# Side-chain changes in a nanobody designed against an Amycolatopsis sialidase family protein

The site on this target, a sialidase family protein from Amycolatopsis, posed a mixed chemical problem. Its strands and adjoining loops placed valine, leucine, isoleucine and tryptophan side chains among acidic and basic groups, so a binder had to cover nonpolar surface while accommodating nearby charges. All structures and binding outcomes described here were computed, and none was measured.

Target sequence: MKILRKVVLATAASASALSFAAVPANAQPLSSAPYGAYANEGTFPSSGPCPHGSFRVQQEYTTNAPNALGGLITITVRLYYYGACGAFAEAQAADSSQASDRCSIVVDRSDDGGASWSSEEGWMDNGWAETKIANNLNGRLARGALVCDNLSGPLFIFRTNWY

Starting nanobody (VHH) sequence: QVQLQESGGGLVQAGGSLRLSCKASGITSRPRRMTWYRQAPGKERELVALIFSGGFIYTVDSVKGRFTISRDNVQNTVYLEMNNLKPEDTAVYYCNAWSYPTERDYWGQGTQVTVSS

The predicted pose of the binder on its target:
């Protein structure tokens, strides 16, 4: 368990009521005992063991990303976490009429302290996207990344901190 | 190591057709953007068409309606179908791939297309 989690914005009603609940057996912060290796990895947050309502925003940023019309669009990038399941990332455009369908939200998972990672993408549709779950339990890390198309040169990339 | 291999070039008469292929190998993740460039003798390399892994396509005006780009994300292969070829299309055609998370461009060696009048 990482003792020094990065807490950028924890004011979304994540409330002390969450801490009252018993520690989930699959997300024990004081144990390195193995869970199912990558349980829930590659599934969307939904009903069942990993519902959206169980996740809390751990990081939230805004950024100005390029759009296809030669301008900029403001996009909010969020990294969600639920200790029984892992993390997923979300992107939301401030104005869906500005067509942000050339951006994707990415969740990176690192098993080696951020030295290398694998990635899952969710493509923006009507100003919104989410990723599948990355299992950052058991000492692994996750971060969100906004990746927007660019016709030439490097793509636009904005990343959260590792969590 | 990542390698790009173009194929399908050759000599063709004006009005003819060719299909170029570019296969990316040694890649651990799907390239975000795959692009065809061309370079005619004595000219700068220029963009022809590109396709993103999300399906967005851009084709330059000079070949729009004649050239069609497509990709197979399972095989990491991009295609360029070239119809109604003109002598002005004569060039070496290069494949490029940009990959996340490496954030690097990869280039093929090129394939010659020659359109005779």

Residues are numbered sequentially along each chain, without an antibody numbering scheme. Each trial was built on and compared with the parent sequence, meaning the best design up to that point. Changes were made only in the binder.

Trial 1. The change S53->Y enlarged a CDR2 serine that only grazed target E121 and W123. Introduced into the parent sequence, it was predicted to impair binding. The variant could not be placed reliably on the target, perhaps because the ring needed more room than this position offered.

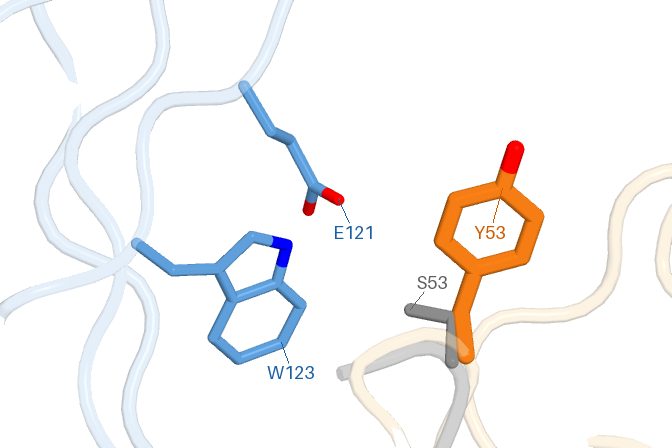
S53->Y is overlaid on the parent pose near target E121 and W123, with the old side chain gray, the new one orange and target residues blue. Dashes in these pictures mark polar contacts in a single prediction; only those that persist from model to model count as bonds in the text.

Trial 2. W98->H and E103->H were made together in CDR3, where W98 had rested against target L155 and I157, and E103 had touched I157 and formed a salt bridge with target R159. The variant was a far weaker predicted binder, with no dependable binding geometry. Reduced nonpolar surface and loss of the negative charge were both plausible causes, and this trial could not separate them.

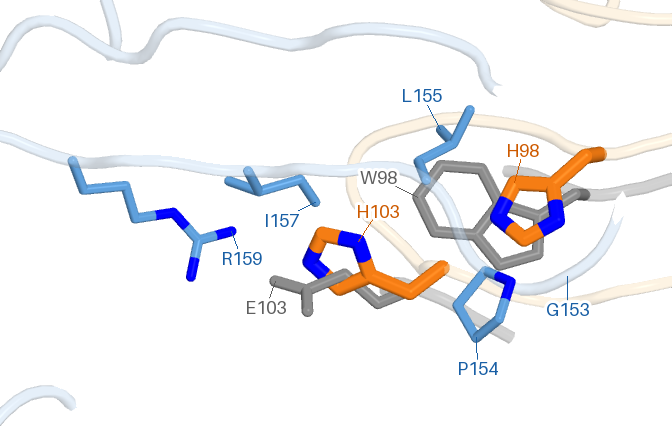
W98->H and E103->H are shown with target L155, I157 and R159.

Trial 3. Y100->D replaced a CDR3 tyrosine that lay against target V106, D108, S119, V147, I157 and R159 and hydrogen-bonded to D108 and R159. The change was predicted to be highly detrimental to binding, and no trustworthy complex emerged. Aspartate probably could not span this patch, and its charge may have been unwelcome near D108.

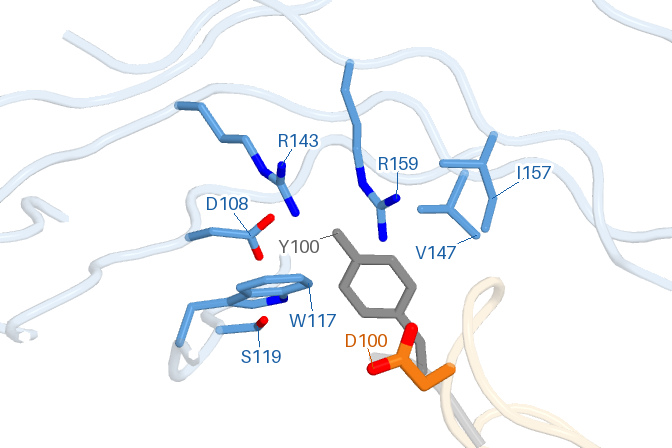
Y100->D is overlaid on the parent pose near target D108, V147, I157 and R159.

Trial 4. F56->D altered a CDR2 ring that contacted target R102 and L151. The change weakened modelled binding and left the binder's position uncertain. Although aspartate can pair with arginine, the phenyl ring was probably more useful for covering the leucine and the arginine's nonpolar stem.

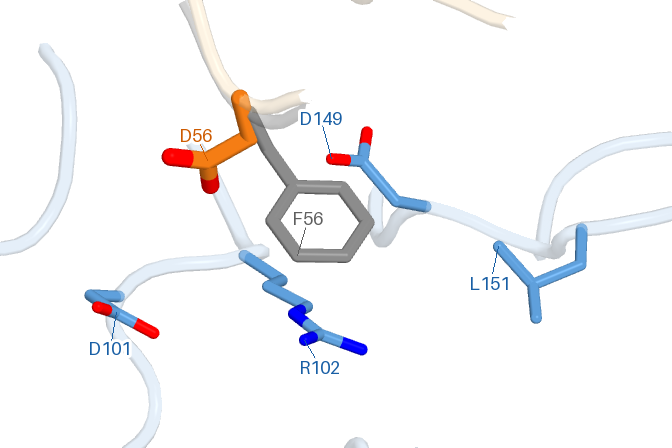
F56->D is overlaid on the parent pose near target R102 and L151.

Trial 5. W98->F put a smaller aromatic ring where tryptophan had met target L155 and I157. This variant was expected to be a weaker binder than the parent sequence, and its docking was unresolved. Aromatic character alone seemed insufficient, suggesting that the larger indole was needed to cover these side chains.

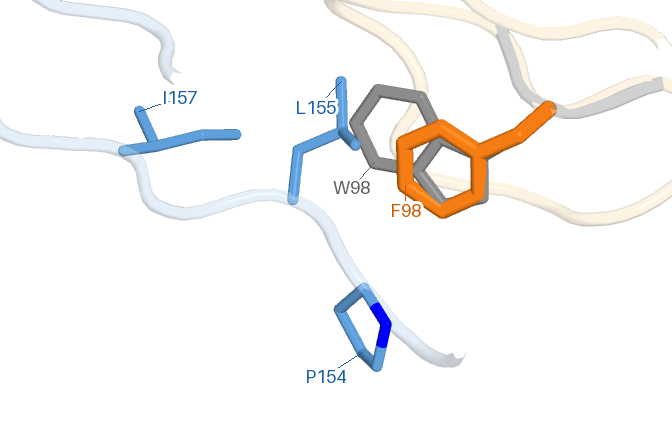
W98->F is overlaid on the parent pose near target P154, L155 and I157.

Trial 6. E103->R reversed the charge of the glutamate that touched target I157 and paired with R159. The change was predicted to be detrimental, and it yielded no reliable arrangement of the two proteins. An attraction to R159 had presumably become a repulsion.

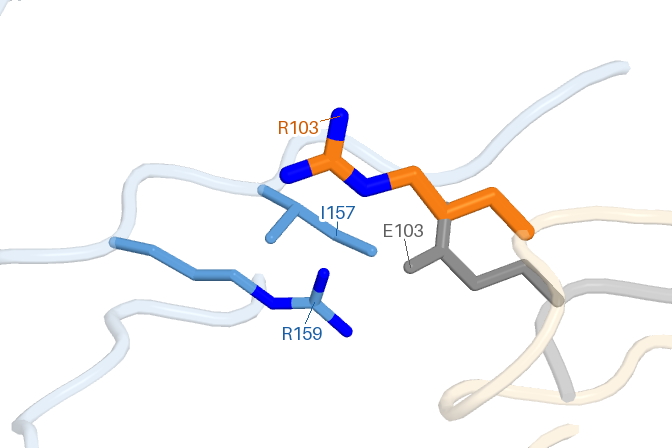
E103->R is shown with target I157 and R159.

Trial 7. Y100->N placed a short, neutral amide where tyrosine had covered target V106 and V147 and hydrogen-bonded to D108 and R159. The change sharply impaired predicted binding, and the complex was poorly defined. Because asparagine fared badly as aspartate had, lost reach and ring surface explained both results better than charge alone.

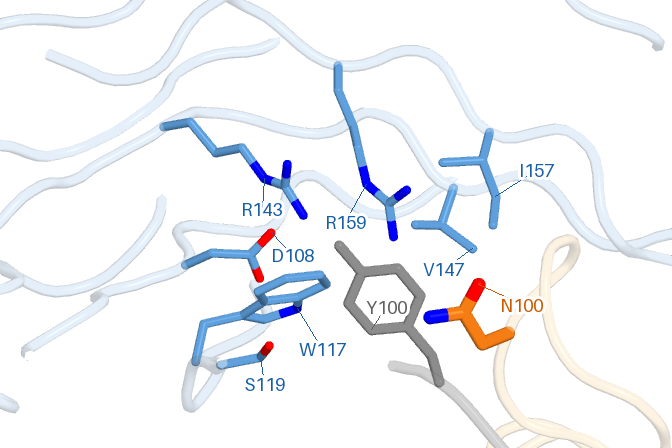
Y100->N is overlaid on the parent pose near target D108, V147 and R159.

Trial 8. P101->Q replaced a CDR3 proline that leaned on target W117. The variant was the stronger predicted binder and became the parent sequence. Q101 hydrogen-bonded to target S119, and the binder shifted. Binder R32 gained packing with target E121, binder R33 a salt bridge with target D149, and binder F52 contact with target R102. Meanwhile, R32 lost target L155 and binder Y100 lost target I157. The new hydrogen bond, or release of proline's backbone constraint, may have allowed a better overall fit.

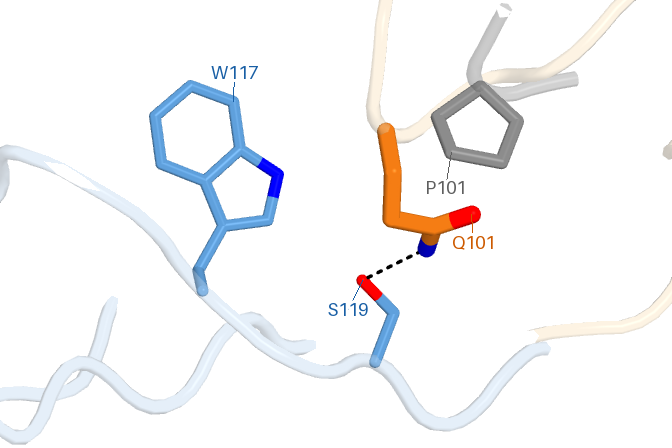
P101->Q is shown with target W117 and S119.

Trial 9. E103->W removed the glutamate whose remaining contact was its salt bridge with target R159. The change was predicted to be very damaging to binding, and no convincing placement was found. Tryptophan can stack against arginine, but here it apparently could not replace the charge pair, and its bulk may have added to the cost.

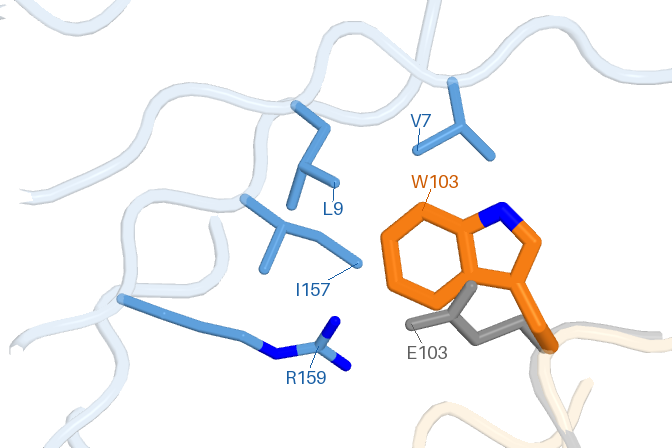
E103->W is overlaid on the parent pose near target I157 and R159.

Trial 10. F52->W and S53->N altered neighbors in CDR2. F52 had contacted target R102, W123 and D149, while S53 now hydrogen-bonded to target E121. Together the changes greatly reduced computed binding. Both new residues touched only W123, and packing was lost between binder R32 and target E121 and between binder L50 and target L151. The bulkier pair may have kept CDR2 from seating closely.

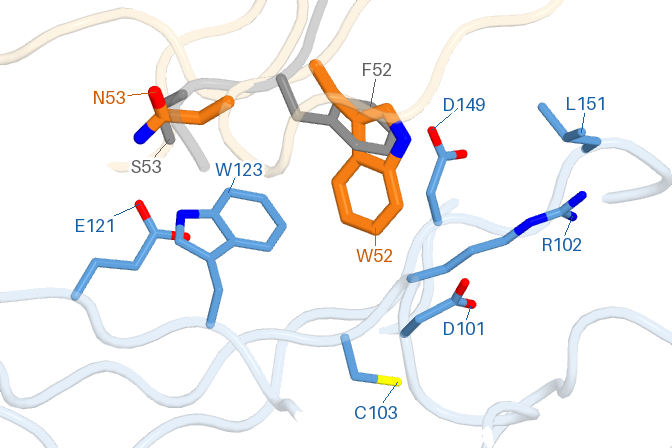
F52->W and S53->N are shown with target R102, E121, W123 and D149.

Trial 11. S53->N was made alone, replacing the serine that hydrogen-bonded to target E121. The variant was predicted to be neither clearly stronger nor weaker, and the parent sequence was retained. N53 kept that bond and both packed against and hydrogen-bonded to target W123, while binder R32 lost its packing with E121, so gains and losses may have cancelled. This implicated F52->W, alone or in combination with N53, in the preceding result.

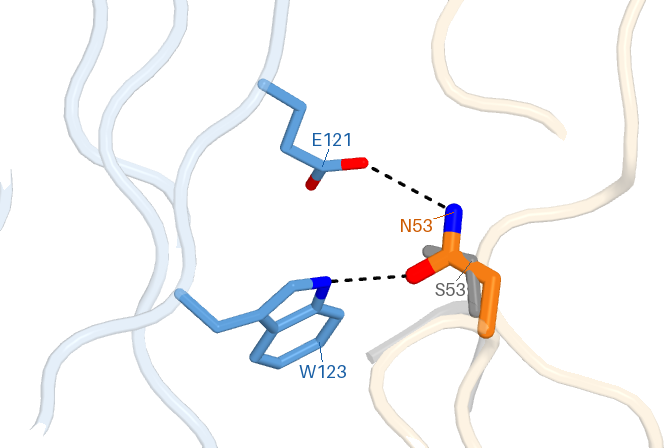
S53->N is shown with target E121 and W123.

Trial 12. Q101->Y replaced the glutamine that hydrogen-bonded to target S119. The change was predicted to be detrimental to binding. Y101 lay against target W117, as proline had, and made no bond to S119. Both comparisons suggested that polar contact with S119 was worth more than packing on W117.

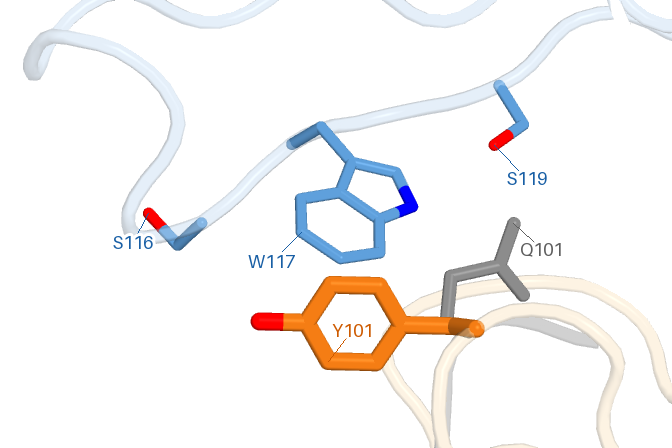
Q101->Y is shown with target W117 and S119.

Trial 13. Y100->S and E103->L were combined. Y100 had contacted target V106, D108 and V147, with a hydrogen bond to D108, and E103 had paired with target R159. The changes severely impaired modelled binding, leaving no credible docked structure. Serine lacked the ring and leucine the charge, so either or both could have been responsible.

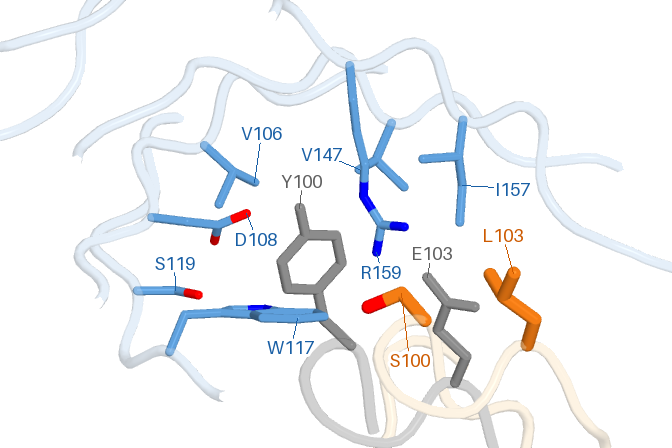
Y100->S and E103->L are shown with target V106, D108, V147 and R159.

Trial 14. R32->K in CDR1 was paired with S53->M. R32 had hydrogen-bonded to target S104 and the backbone of R102 and V147, packed against E121, W123 and V147, and formed a salt bridge with E121. S53 had hydrogen-bonded to the same glutamate. The variant was the weaker predicted binder. K32 kept only the S104 bond and the salt bridge, while M53 rested on E121 and W123. The binder moved, bringing its R33 against target L155 and its F52 against target V147 and C148. These gains apparently did not offset the lost packing at position 32 or the lost bond at 53.

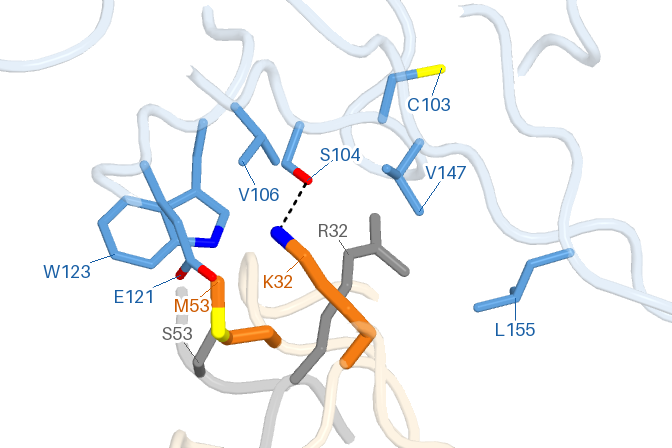
R32->K and S53->M are shown with target S104, E121, W123 and V147.

Trial 15. R32->I and R33->F replaced both CDR1 arginines. R32 had engaged target R102, S104, E121, W123 and V147, while R33 had formed a salt bridge with target D149 and a hydrogen bond to the L151 backbone. The pair was predicted to be detrimental. I32 touched only V147, and F33 lay against target R5, D149 and L155. Binder F52 exchanged target W123 for C103, and binder Q101 lost its bond to target S119. The combined loss of polar contacts may have outweighed the new packing, though neither change was isolated.

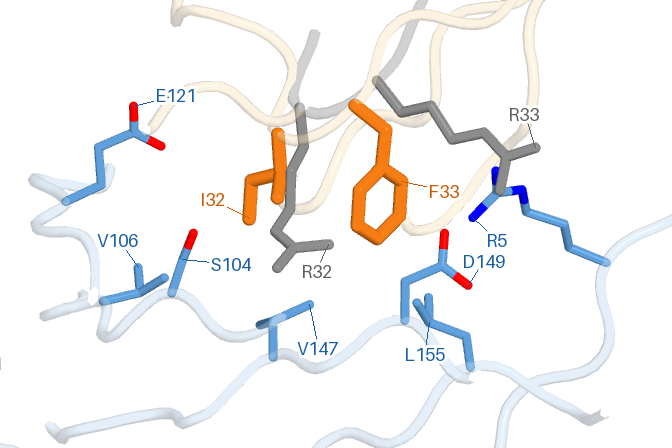
R32->I and R33->F are shown with target E121, V147, D149 and L155.

Trial 16. Y100->F removed only the hydroxyl from the tyrosine that covered target V106 and V147 and hydrogen-bonded to D108. The change greatly weakened predicted binding, and the binder could not be positioned with confidence. Taken with the shorter polar replacements, this suggested that the site needed a hydroxyl held at the end of a ring, within reach of D108.

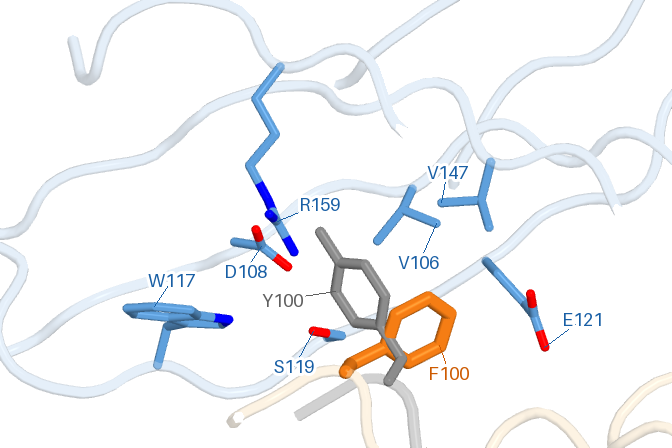
Y100->F is overlaid on the parent pose near target V106, D108 and V147.

Trial 17. R32->M was combined with Y58->H in CDR2. R32 had formed a salt bridge with target E121 amid its contacts with R102, S104, W123 and V147, and Y58 had touched target L151. The variant was the stronger predicted binder, and both changes were kept. M32 packed against E121 and V147 without arginine's polar bonds, while H58 still touched L151. As the binder shifted, its R33 gained target L155, and its F52 gained target C103 and V147 but left W123. Flexible methionine may have allowed closer packing, but neither change could be credited alone. Similar gains had accompanied the setback in trial 14, so contacts did not fully explain the result.

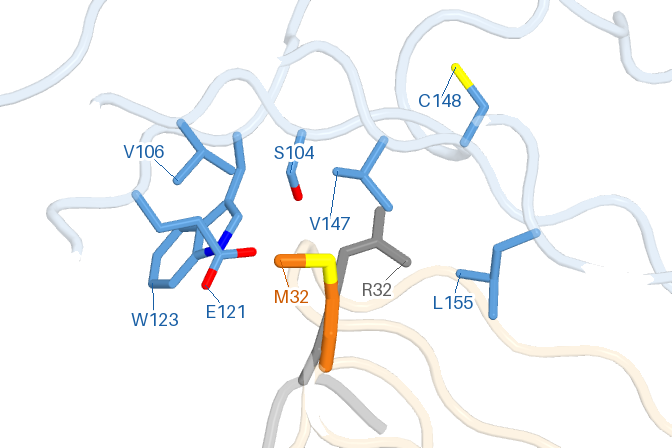
R32->M is shown with target S104, E121, W123 and V147.

The best design overall carried R32->M, Y58->H and P101->Q. Its predicted binding was far better than that of the starting nanobody, although the modelled interface was only moderately confident.

Final sequence: QVQLQESGGGLVQAGGSLRLSCKASGITSRPMRMTWYRQAPGKERELVALIFSGGFIHTVDSVKGRFTISRDNVQNTVYLEMNNLKPEDTAVYYCNAWSYQTERDYWGQGTQVTVSS

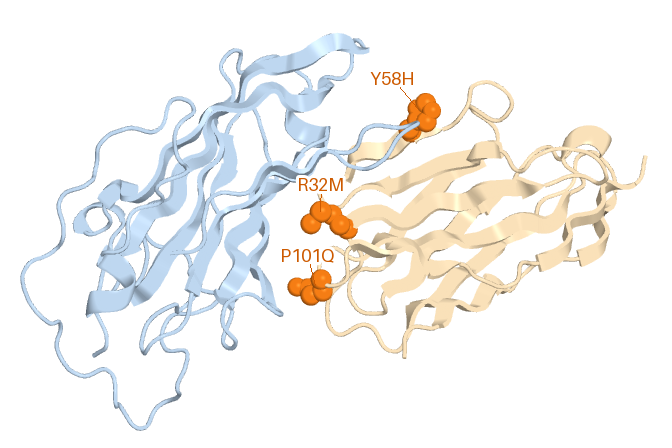
The whole final complex is shown with the target pale blue, the binder pale orange and side chains that differ from the start as orange spheres.

For this target, the predictions favored an interface anchored by CDR3: tryptophan at binder position 98 against target L155 and I157, tyrosine at 100 bonded to target D108, glutamine at 101 bonded to target S119, and glutamate at 103 paired with target R159. In CDR2 they favored phenylalanines at 52 and 56 over the target surface around R102, D149 and L151, and a small polar residue, serine or asparagine, at 53 beside target E121. Methionine at 32 and histidine at 58 were supported only as a pair, and R33, retained opposite target D149, was never tested alone. The predictions argued against smaller rings at 98, removing the ring or hydroxyl at 100, tyrosine at 101, losing the acid at 103, aspartate at 56, and added aromatic bulk at 52 or 53.